# Mutating a nanobody against a trigger factor C-terminal domain-containing protein

The target is a bacterial trigger factor C-terminal domain-containing protein.

Target sequence: MLQEIVIKANAEESIKPLVEAAIRNQLKTLQHGITRTKERIAEFEKRAGVSSQEFVESLKAGTIEETLETIDWNMELAALKLLEGQYHSLSEARID

Starting nanobody, numbered sequentially along the chain: EVQLVESGGGLVQAGGSLRLSCVASGITVSRSILAWYRQPPGNERDWVATINPVGTGYADSVKGRFTVSRDNAKNTLYLQMNSLEPEDTATYYCWDFGRRIWGQGTLVTVSS

The two are predicted to dock like this:
Amino acid sequence: MLQEIVIKANAEESIKPLVEAAIRNQLKTLQHGITRTKERIAEFEKRAGVSSQEFVESLKAGTIEETLETIDWNMELAALKLLEGQYHSLSEARID
Amino acid sequence: EVQLVESGGGLVQAGGSLRLSCVASGITVSRSILAWYRQPPGNERDWVATINPVGTGYADSVKGRFTVSRDNAKNTLYLQMNSLEPEDTATYYCWDFGRRIWGQGTLVTVSS
């Protein structure tokens, strides 16, 4: 769904370049978060010897015992999904 | 109260075979992510193989030569090692991923 936000300021200079820079900086922060989260997930996959897809299927089916380590792995997967969604949404923003 | 005990190590000639066992207590092998690691003399522990409810995984260096399996009735994890090479010489450890618990290890020595 298309969303519109209006930012108003009483200023002599245009605020558009400042807002564009802020969005660009946030995208960089999100990208760094995505990279770090992917690295942590890769370490889980290496230690467990299974893909995250296989892991999630086992967790949903209840065939794998839940422990602190499996909860941490699932939380990283959820974090990645959230970060990628935020990055995608913000990267599609247009400032007119 | 959780314990992993490895056995079956020993001296074997290159090209030979060994079967390692890891008897578990306090965990249910059939619902666990369990792995074999090995530590060559003077080196860090390296991942060898993993078994979990959906399947198995192997390090490239052992694919086609080693097979991980389990016996749910005995609550035991196995590692069948075939076509052994001197570079397979190491102490082999059983590992419970979910609880970060190691066994005591069993030594495998492969002579040329």
């Amino acid at each position: 769904m298309l969303q519109e936000i209006v930012i108003k300021a009483n200023a002599e200079e245009s605020i558009k370049p400042l807002v564009e820079a802020a969005i660009r900086n946030q995208l960089k922060t999100l990208q760094h978060g995505i990279t770090r989260t992917k690295e942590r997930i890769a370490e889980f996959e290496k230690r467990a010897g299974v893909s995250s897809q296989e892991f999630v299927e086992s967790l949903k089916a209840g065939t794998i015992e839940e422990t602190l380590e499996t909860i941490d792995w699932n939380m990283e997967l959820a974090a990645l999904k959230l970060l990628e969604g935020q990055y995608h949404s913000l990267s599609e923003a247009r400032i007119d | 109260e959780v314990q992993l005990v490895e056995s079956g190590g020993g001296l074997v000639q290159a090209g030979g075979s060994l079967r390692l066992s890891c008897v578990a207590s306090g965990i249910t092998v059939s619902r666990s992510i369990l792995a074999w690691y090995r530590q060559p003399p003077g080196n860090e522990r390296d991942w060898v193989a993993t078994i979990n409810p959906v399947g198995t995984g192997y390090a490239d260096s052992v694919k086609g030569r080693f097979t991980v399996s389990r016996d749910n009735a005995k609550n035991t994890l196995y590692l069948q090692m075939n076509s052994l090479e001197p570079e397979d010489t190491a102490t082999y450890y059983c590992w419970d991923f979910g609880r970060r618990i190691w066994g005591q290890g069993t030594l495998v020595t492969v002579s040329s």

All structures and effects on binding described here come from computation, not from experiment.

Candidate 1. F97Y adds a hydroxyl to the nanobody's Phe97, a CDR3 residue that rests against Phe44, Arg47, Ala48, Glu69 and Trp73 in the target's helices. The candidate ranks worse than the starting design. It has no reliable modelled pose, so its contacts are unknown, but a polar tip may be costly to bury among these largely nonpolar groups.

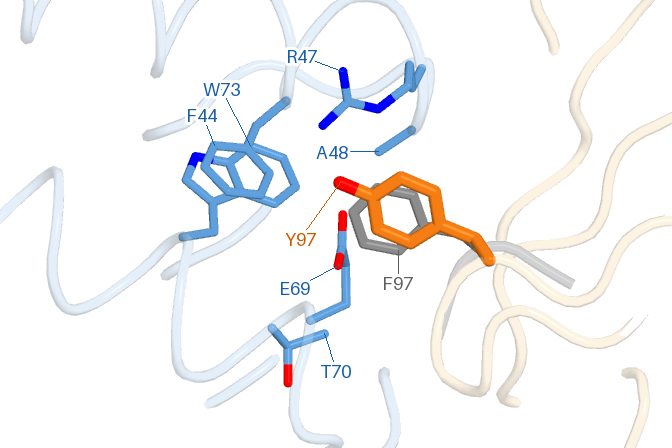
F97Y beside target Phe44, Arg47, Ala48, Glu69, Thr70 and Trp73, with the old side chain gray, the new one orange and the target's residues blue. In every panel, a dashed line is a polar contact in that particular model; only those that persist from model to model count as bonds in the text.

Candidate 2. In CDR2, P53E replaces a proline that lies against the target's loop residues Thr63 and Ile64. The mutation is predicted to weaken binding. The complex cannot be modelled with confidence; a flexible, charged side chain is plausibly a poor substitute for a compact nonpolar ring.

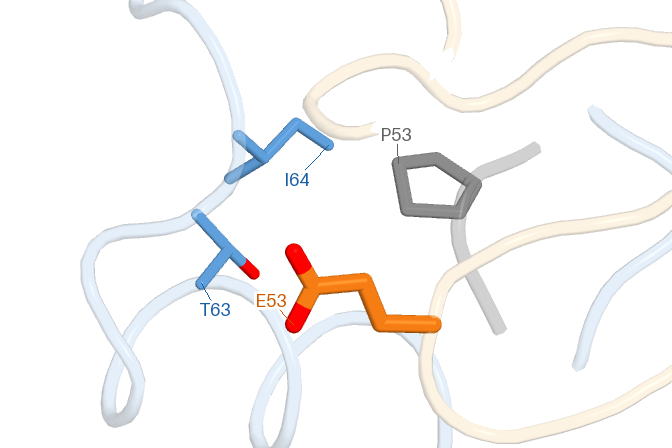
P53E with target Thr63 and Ile64.

Candidate 3. R100I removes the CDR3 arginine that forms a salt bridge with target Glu69. This candidate ranks better and becomes the best design so far. Ile100 packs against the same glutamate. The salt bridge is evidently dispensable, perhaps because it repays little of the cost of desolvating and immobilizing an arginine.

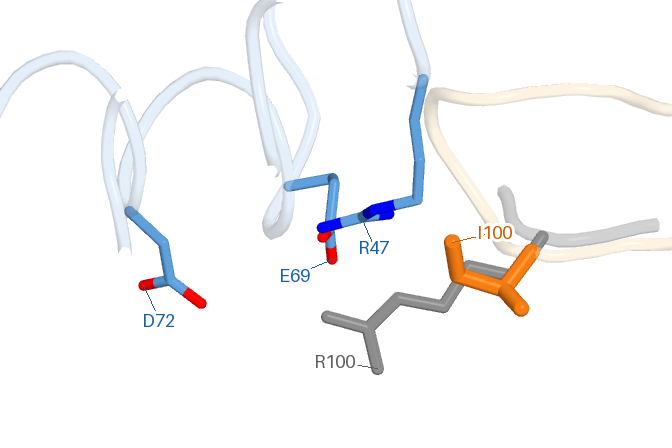
R100I with target Arg47, Glu69 and Asp72.

Candidate 4. I33V shortens a CDR1 side chain that touches target Ala48 and Ile64. The result scores far below the best design so far, and its placement on the target is uncertain. Valine is only one carbon smaller, which suggests that the full reach of isoleucine is needed to fill this hydrophobic space.

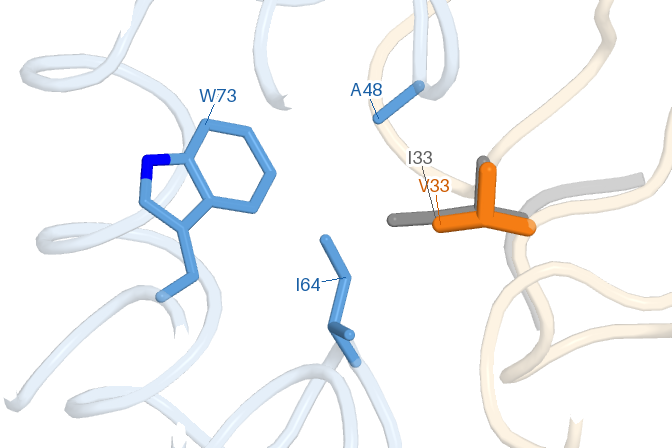
I33V with target Ala48, Ile64 and Trp73.

Candidate 5. N52W puts tryptophan in place of a CDR2 asparagine that, in the best design so far, hydrogen-bonds to the backbone of target Ala48. The candidate is predicted to bind far better, and the mutation is carried forward. Trp52 lies across target Val50 and Glu54. Its broad ring probably buries enough surface to outweigh the lost hydrogen bond.

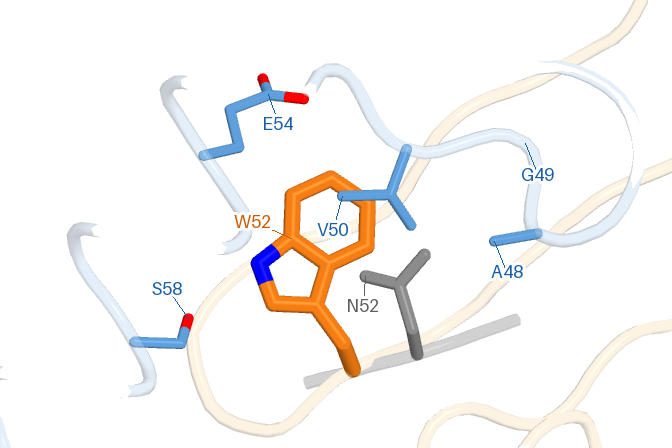
N52W with target Ala48, Gly49, Val50, Glu54 and Ser58.

Candidate 6. T50S removes a methyl group from CDR2 Thr50, which hydrogen-bonds to the backbone of target Ala48 and touches Gly49. The ranking is about the same, and threonine stays. Serine preserves both interactions, so the methyl appears to contribute little.

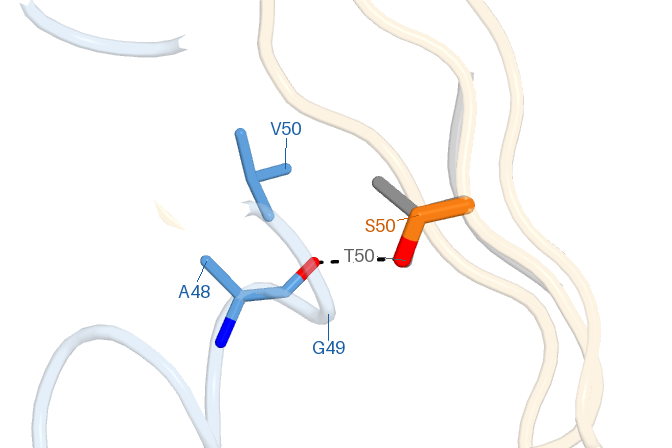
T50S with target Ala48, Gly49 and Val50.

Candidate 7. F97R places a positive charge where the nanobody's phenyl ring now meets target Phe44, Ala48, Glu69, Thr70 and Trp73. Predicted binding is greatly diminished. No dependable pose emerges. Despite the nearby glutamate, the site seems to need a nonpolar ring that a long, charged chain cannot imitate.

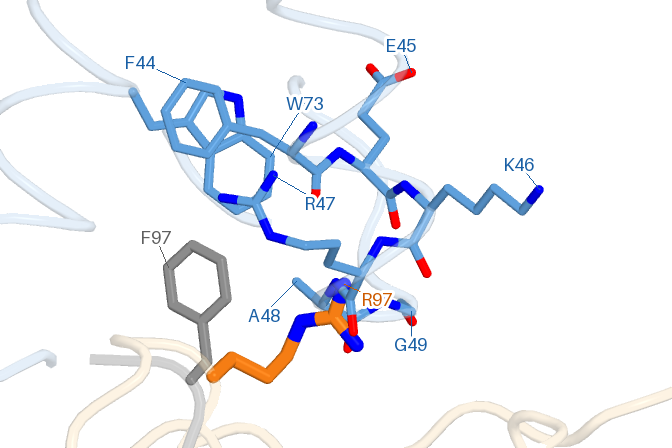
F97R, laid onto the earlier design's pose, with target Phe44, Glu45, Lys46, Arg47, Ala48, Gly49 and Trp73.

Candidate 8. G98S gives a side chain to the CDR3 glycine whose backbone hydrogen-bonds to target Thr67. This candidate ranks far worse. Ser98 hydrogen-bonds to Thr67 and packs against it, but the nanobody's Ile100 loses contact with target Glu69. Even a small side chain may push the loop out of its close fit.

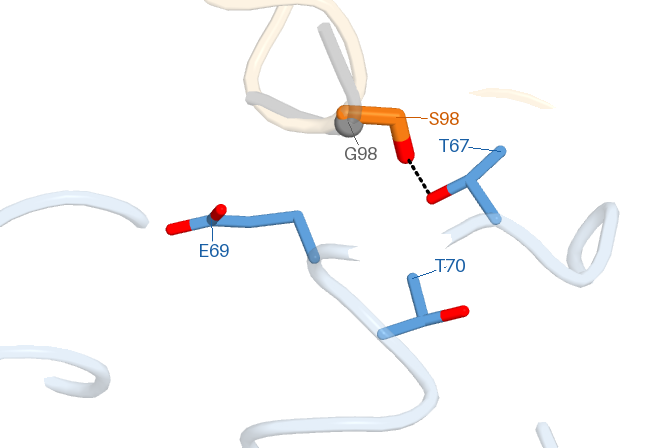
G98S with target Thr67, Glu69 and Thr70.

Candidate 9. F97P substitutes proline for the CDR3 ring that sits among target Phe44, Ala48, Glu69, Thr70 and Trp73. It scores below the best design so far. Pro97 reaches only Ala48. Elsewhere, nanobody Tyr37 gains a hydrogen bond to the backbone of target Lys46, nanobody Thr50 touches target Val50, and nanobody Trp95 trades packing on target Arg47 for a hydrogen bond to its backbone. These adjustments apparently cannot make up for the lost aromatic packing.

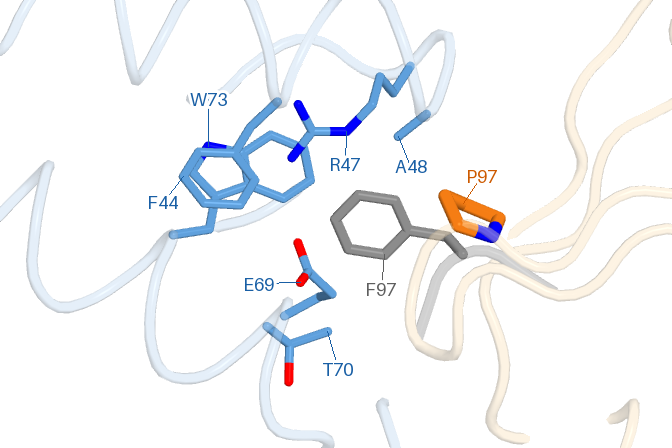
F97P with target Phe44, Arg47, Ala48, Glu69, Thr70 and Trp73.

Candidate 10. R31G removes the side chain of CDR1 Arg31. This residue hydrogen-bonds to the backbone of target Gly62, packs against target Glu65 and shares a backbone-to-backbone hydrogen bond with that glutamate. The candidate is predicted to bind worse. Only the bond between backbones survives, which suggests that the arginine side chain helps hold the target loop.

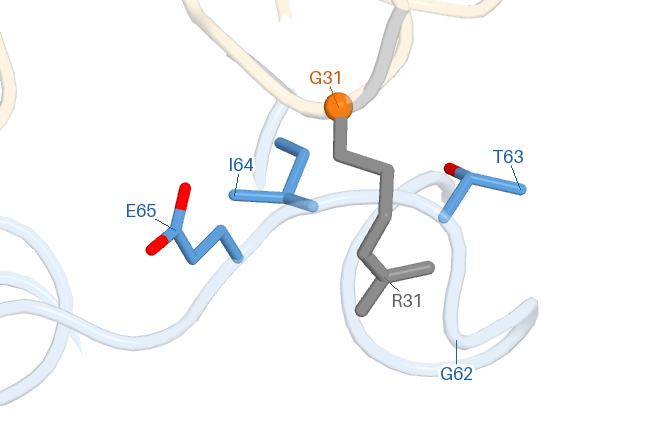
R31G with target Gly62, Thr63, Ile64 and Glu65.

Candidate 11. R31I exchanges the same arginine, with its contacts to target Gly62 and Glu65, for a branched hydrophobic residue. It ranks worse. Ile31 keeps the backbone bond to Glu65 and packs against Thr63 and Glu65. Neither it nor glycine bonds to Gly62, so that interaction is the likely missing piece.

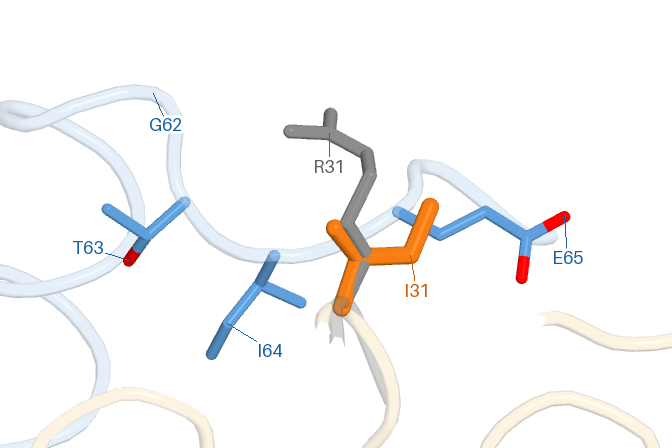
R31I with target Gly62, Thr63, Ile64 and Glu65.

Candidate 12. T50A removes both hydroxyl and methyl from the nanobody threonine that bonds to the backbone of target Ala48 and touches Gly49. The mutation is predicted to weaken binding greatly. The Gly49 contact remains and nanobody Ile33 gains one with target Ala48, but the hydrogen bond is gone. Since serine is tolerated, the hydroxyl is probably what counts.

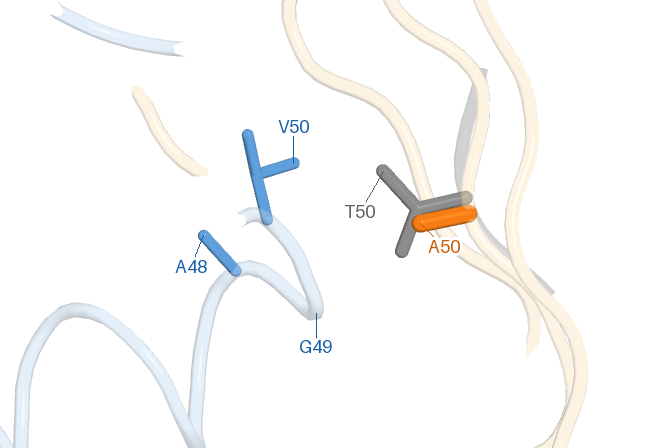
T50A with target Ala48, Gly49 and Val50.

Candidate 13. T28N alters a CDR1 threonine that only grazes target Glu65. Predicted binding is essentially unchanged, and the mutation is not kept. Asn28 makes no persistent contact with the target, as might be expected at the rim of an interface.

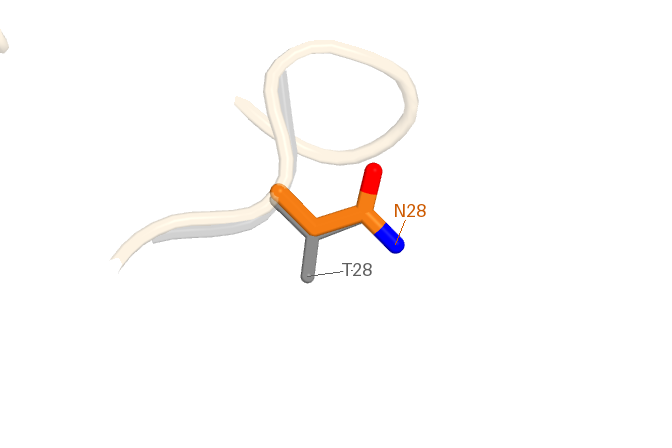
T28N, with no target residue close enough to be drawn.

Candidate 14. I100D introduces a negative charge where the nanobody's isoleucine leans on target Glu69. The candidate ranks about level with the best design so far, which retains isoleucine. Asp100 has no lasting target contact, so the packing it gives up seems to be worth little.

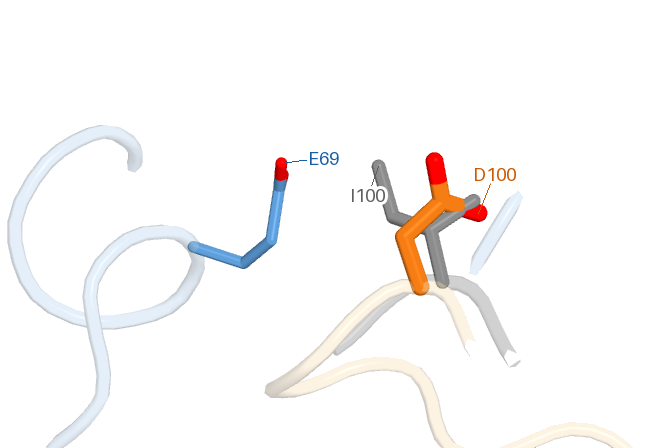
I100D with target Glu69.

Candidate 15. I100N replaces that isoleucine, again packed against target Glu69, with a neutral amide. The ranking hardly moves, and isoleucine stays. Asn100 also fails to engage the target steadily. The earlier gain from R100I may therefore owe more to removing arginine than to adding isoleucine.

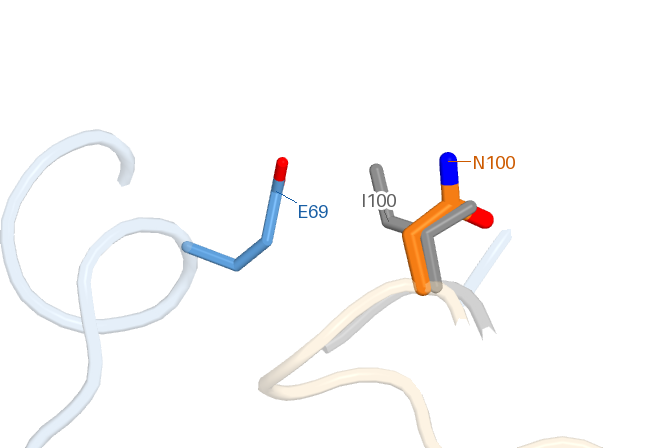
I100N with target Glu69.

Candidate 16. P53F puts a large aromatic side chain in place of the CDR2 proline next to target Thr63 and Ile64. The candidate scores far below the best design so far. Phe53 touches Thr63 but no longer Ile64. Taken with the glutamate result, this suggests that the site depends on proline's compact shape or its restraint of the backbone, and that hydrophobicity alone is insufficient.

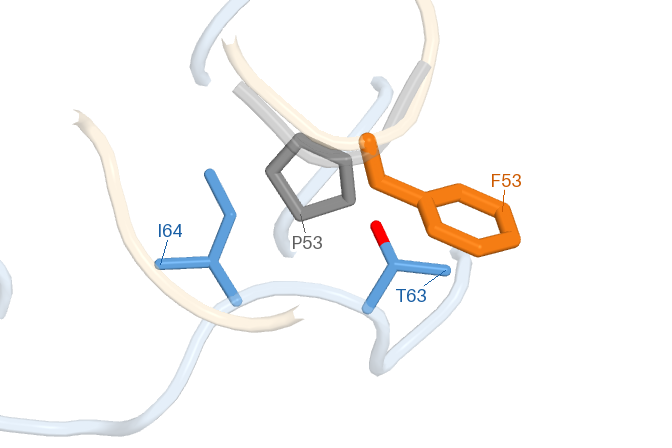
P53F with target Thr63 and Ile64.

Candidate 17. S32N lengthens a CDR1 serine that just brushes target Glu65. The mutation is predicted to strengthen binding and joins the best design so far. Asn32 hydrogen-bonds to Glu65, while nanobody Arg31 stops packing against it. The amide's extra reach probably turns a marginal contact into a useful one.

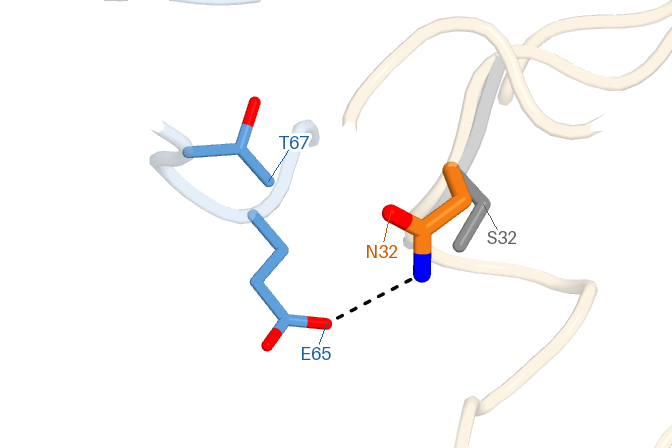
S32N with target Glu65 and Thr67.

Candidate 18. F97H brings a smaller, more polar ring to the CDR3 position surrounded by target Phe44, Ala48, Glu69, Thr70 and Trp73. It ranks worse. His97 keeps Ala48, Glu69 and Trp73 but loses Phe44 and Thr70, and nanobody Trp95 picks up packing on target Ala48 as nanobody Thr50 loses it. As with tyrosine, arginine and proline, the likely problem is a poorer match in size or polarity than phenylalanine offers.

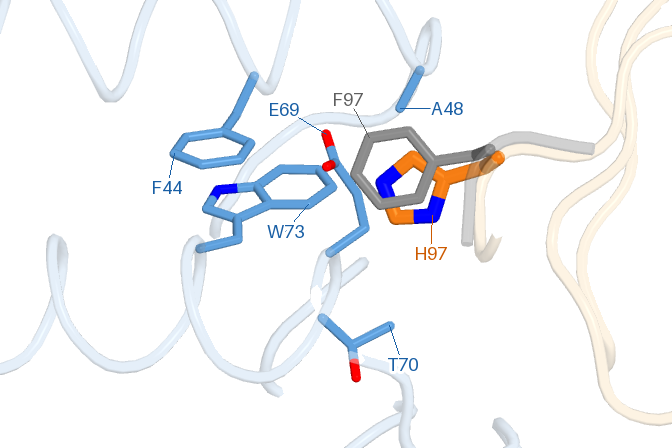
F97H with target Phe44, Ala48, Glu69, Thr70 and Trp73.

The best design overall is candidate 17, which carries S32N/N52W/R100I. It ranks far better than the starting nanobody, and its interface is modelled with confidence.

Final sequence: EVQLVESGGGLVQAGGSLRLSCVASGITVSRNILAWYRQPPGNERDWVATIWPVGTGYADSVKGRFTVSRDNAKNTLYLQMNSLEPEDTATYYCWDFGRIIWGQGTLVTVSS

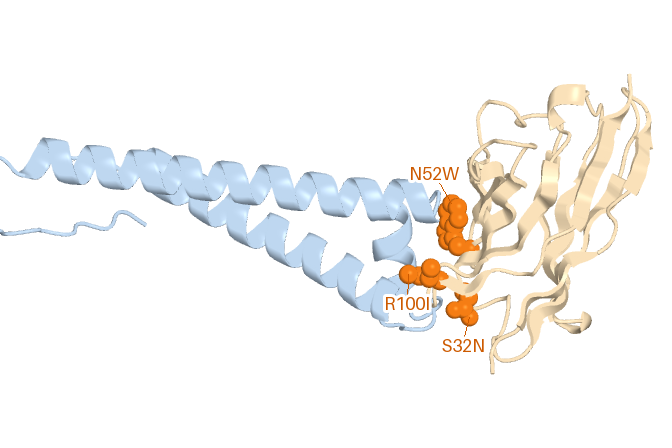
The whole final complex, with the target pale blue, the nanobody pale orange and the side chains that differ from the start as orange spheres.

Against this target, the predictions favor closely fitted nonpolar side chains. The binder's Phe97 occupies the site around target Phe44, Ala48 and Trp73, its Trp52 covers target Val50 and Glu54, and its Ile33 and Pro53 meet target Ile64. They also favor well-placed polar groups: a hydroxyl at binder position 50 for the backbone of target Ala48, arginine at 31 for the backbone of target Gly62, and asparagine at 32 for target Glu65, which also forms a salt bridge with binder Arg99. Glycine at binder position 98 suits the close approach to target Thr67.

Binder positions 28 and 100 appear more permissive, although arginine at 100 is disfavored. The changes to avoid, by these predictions, are polarity or lost bulk at 97, a shorter side chain at 33, charge or bulk at 53, a side chain at 98, and loss of the hydrogen-bonding groups at 31 and 50.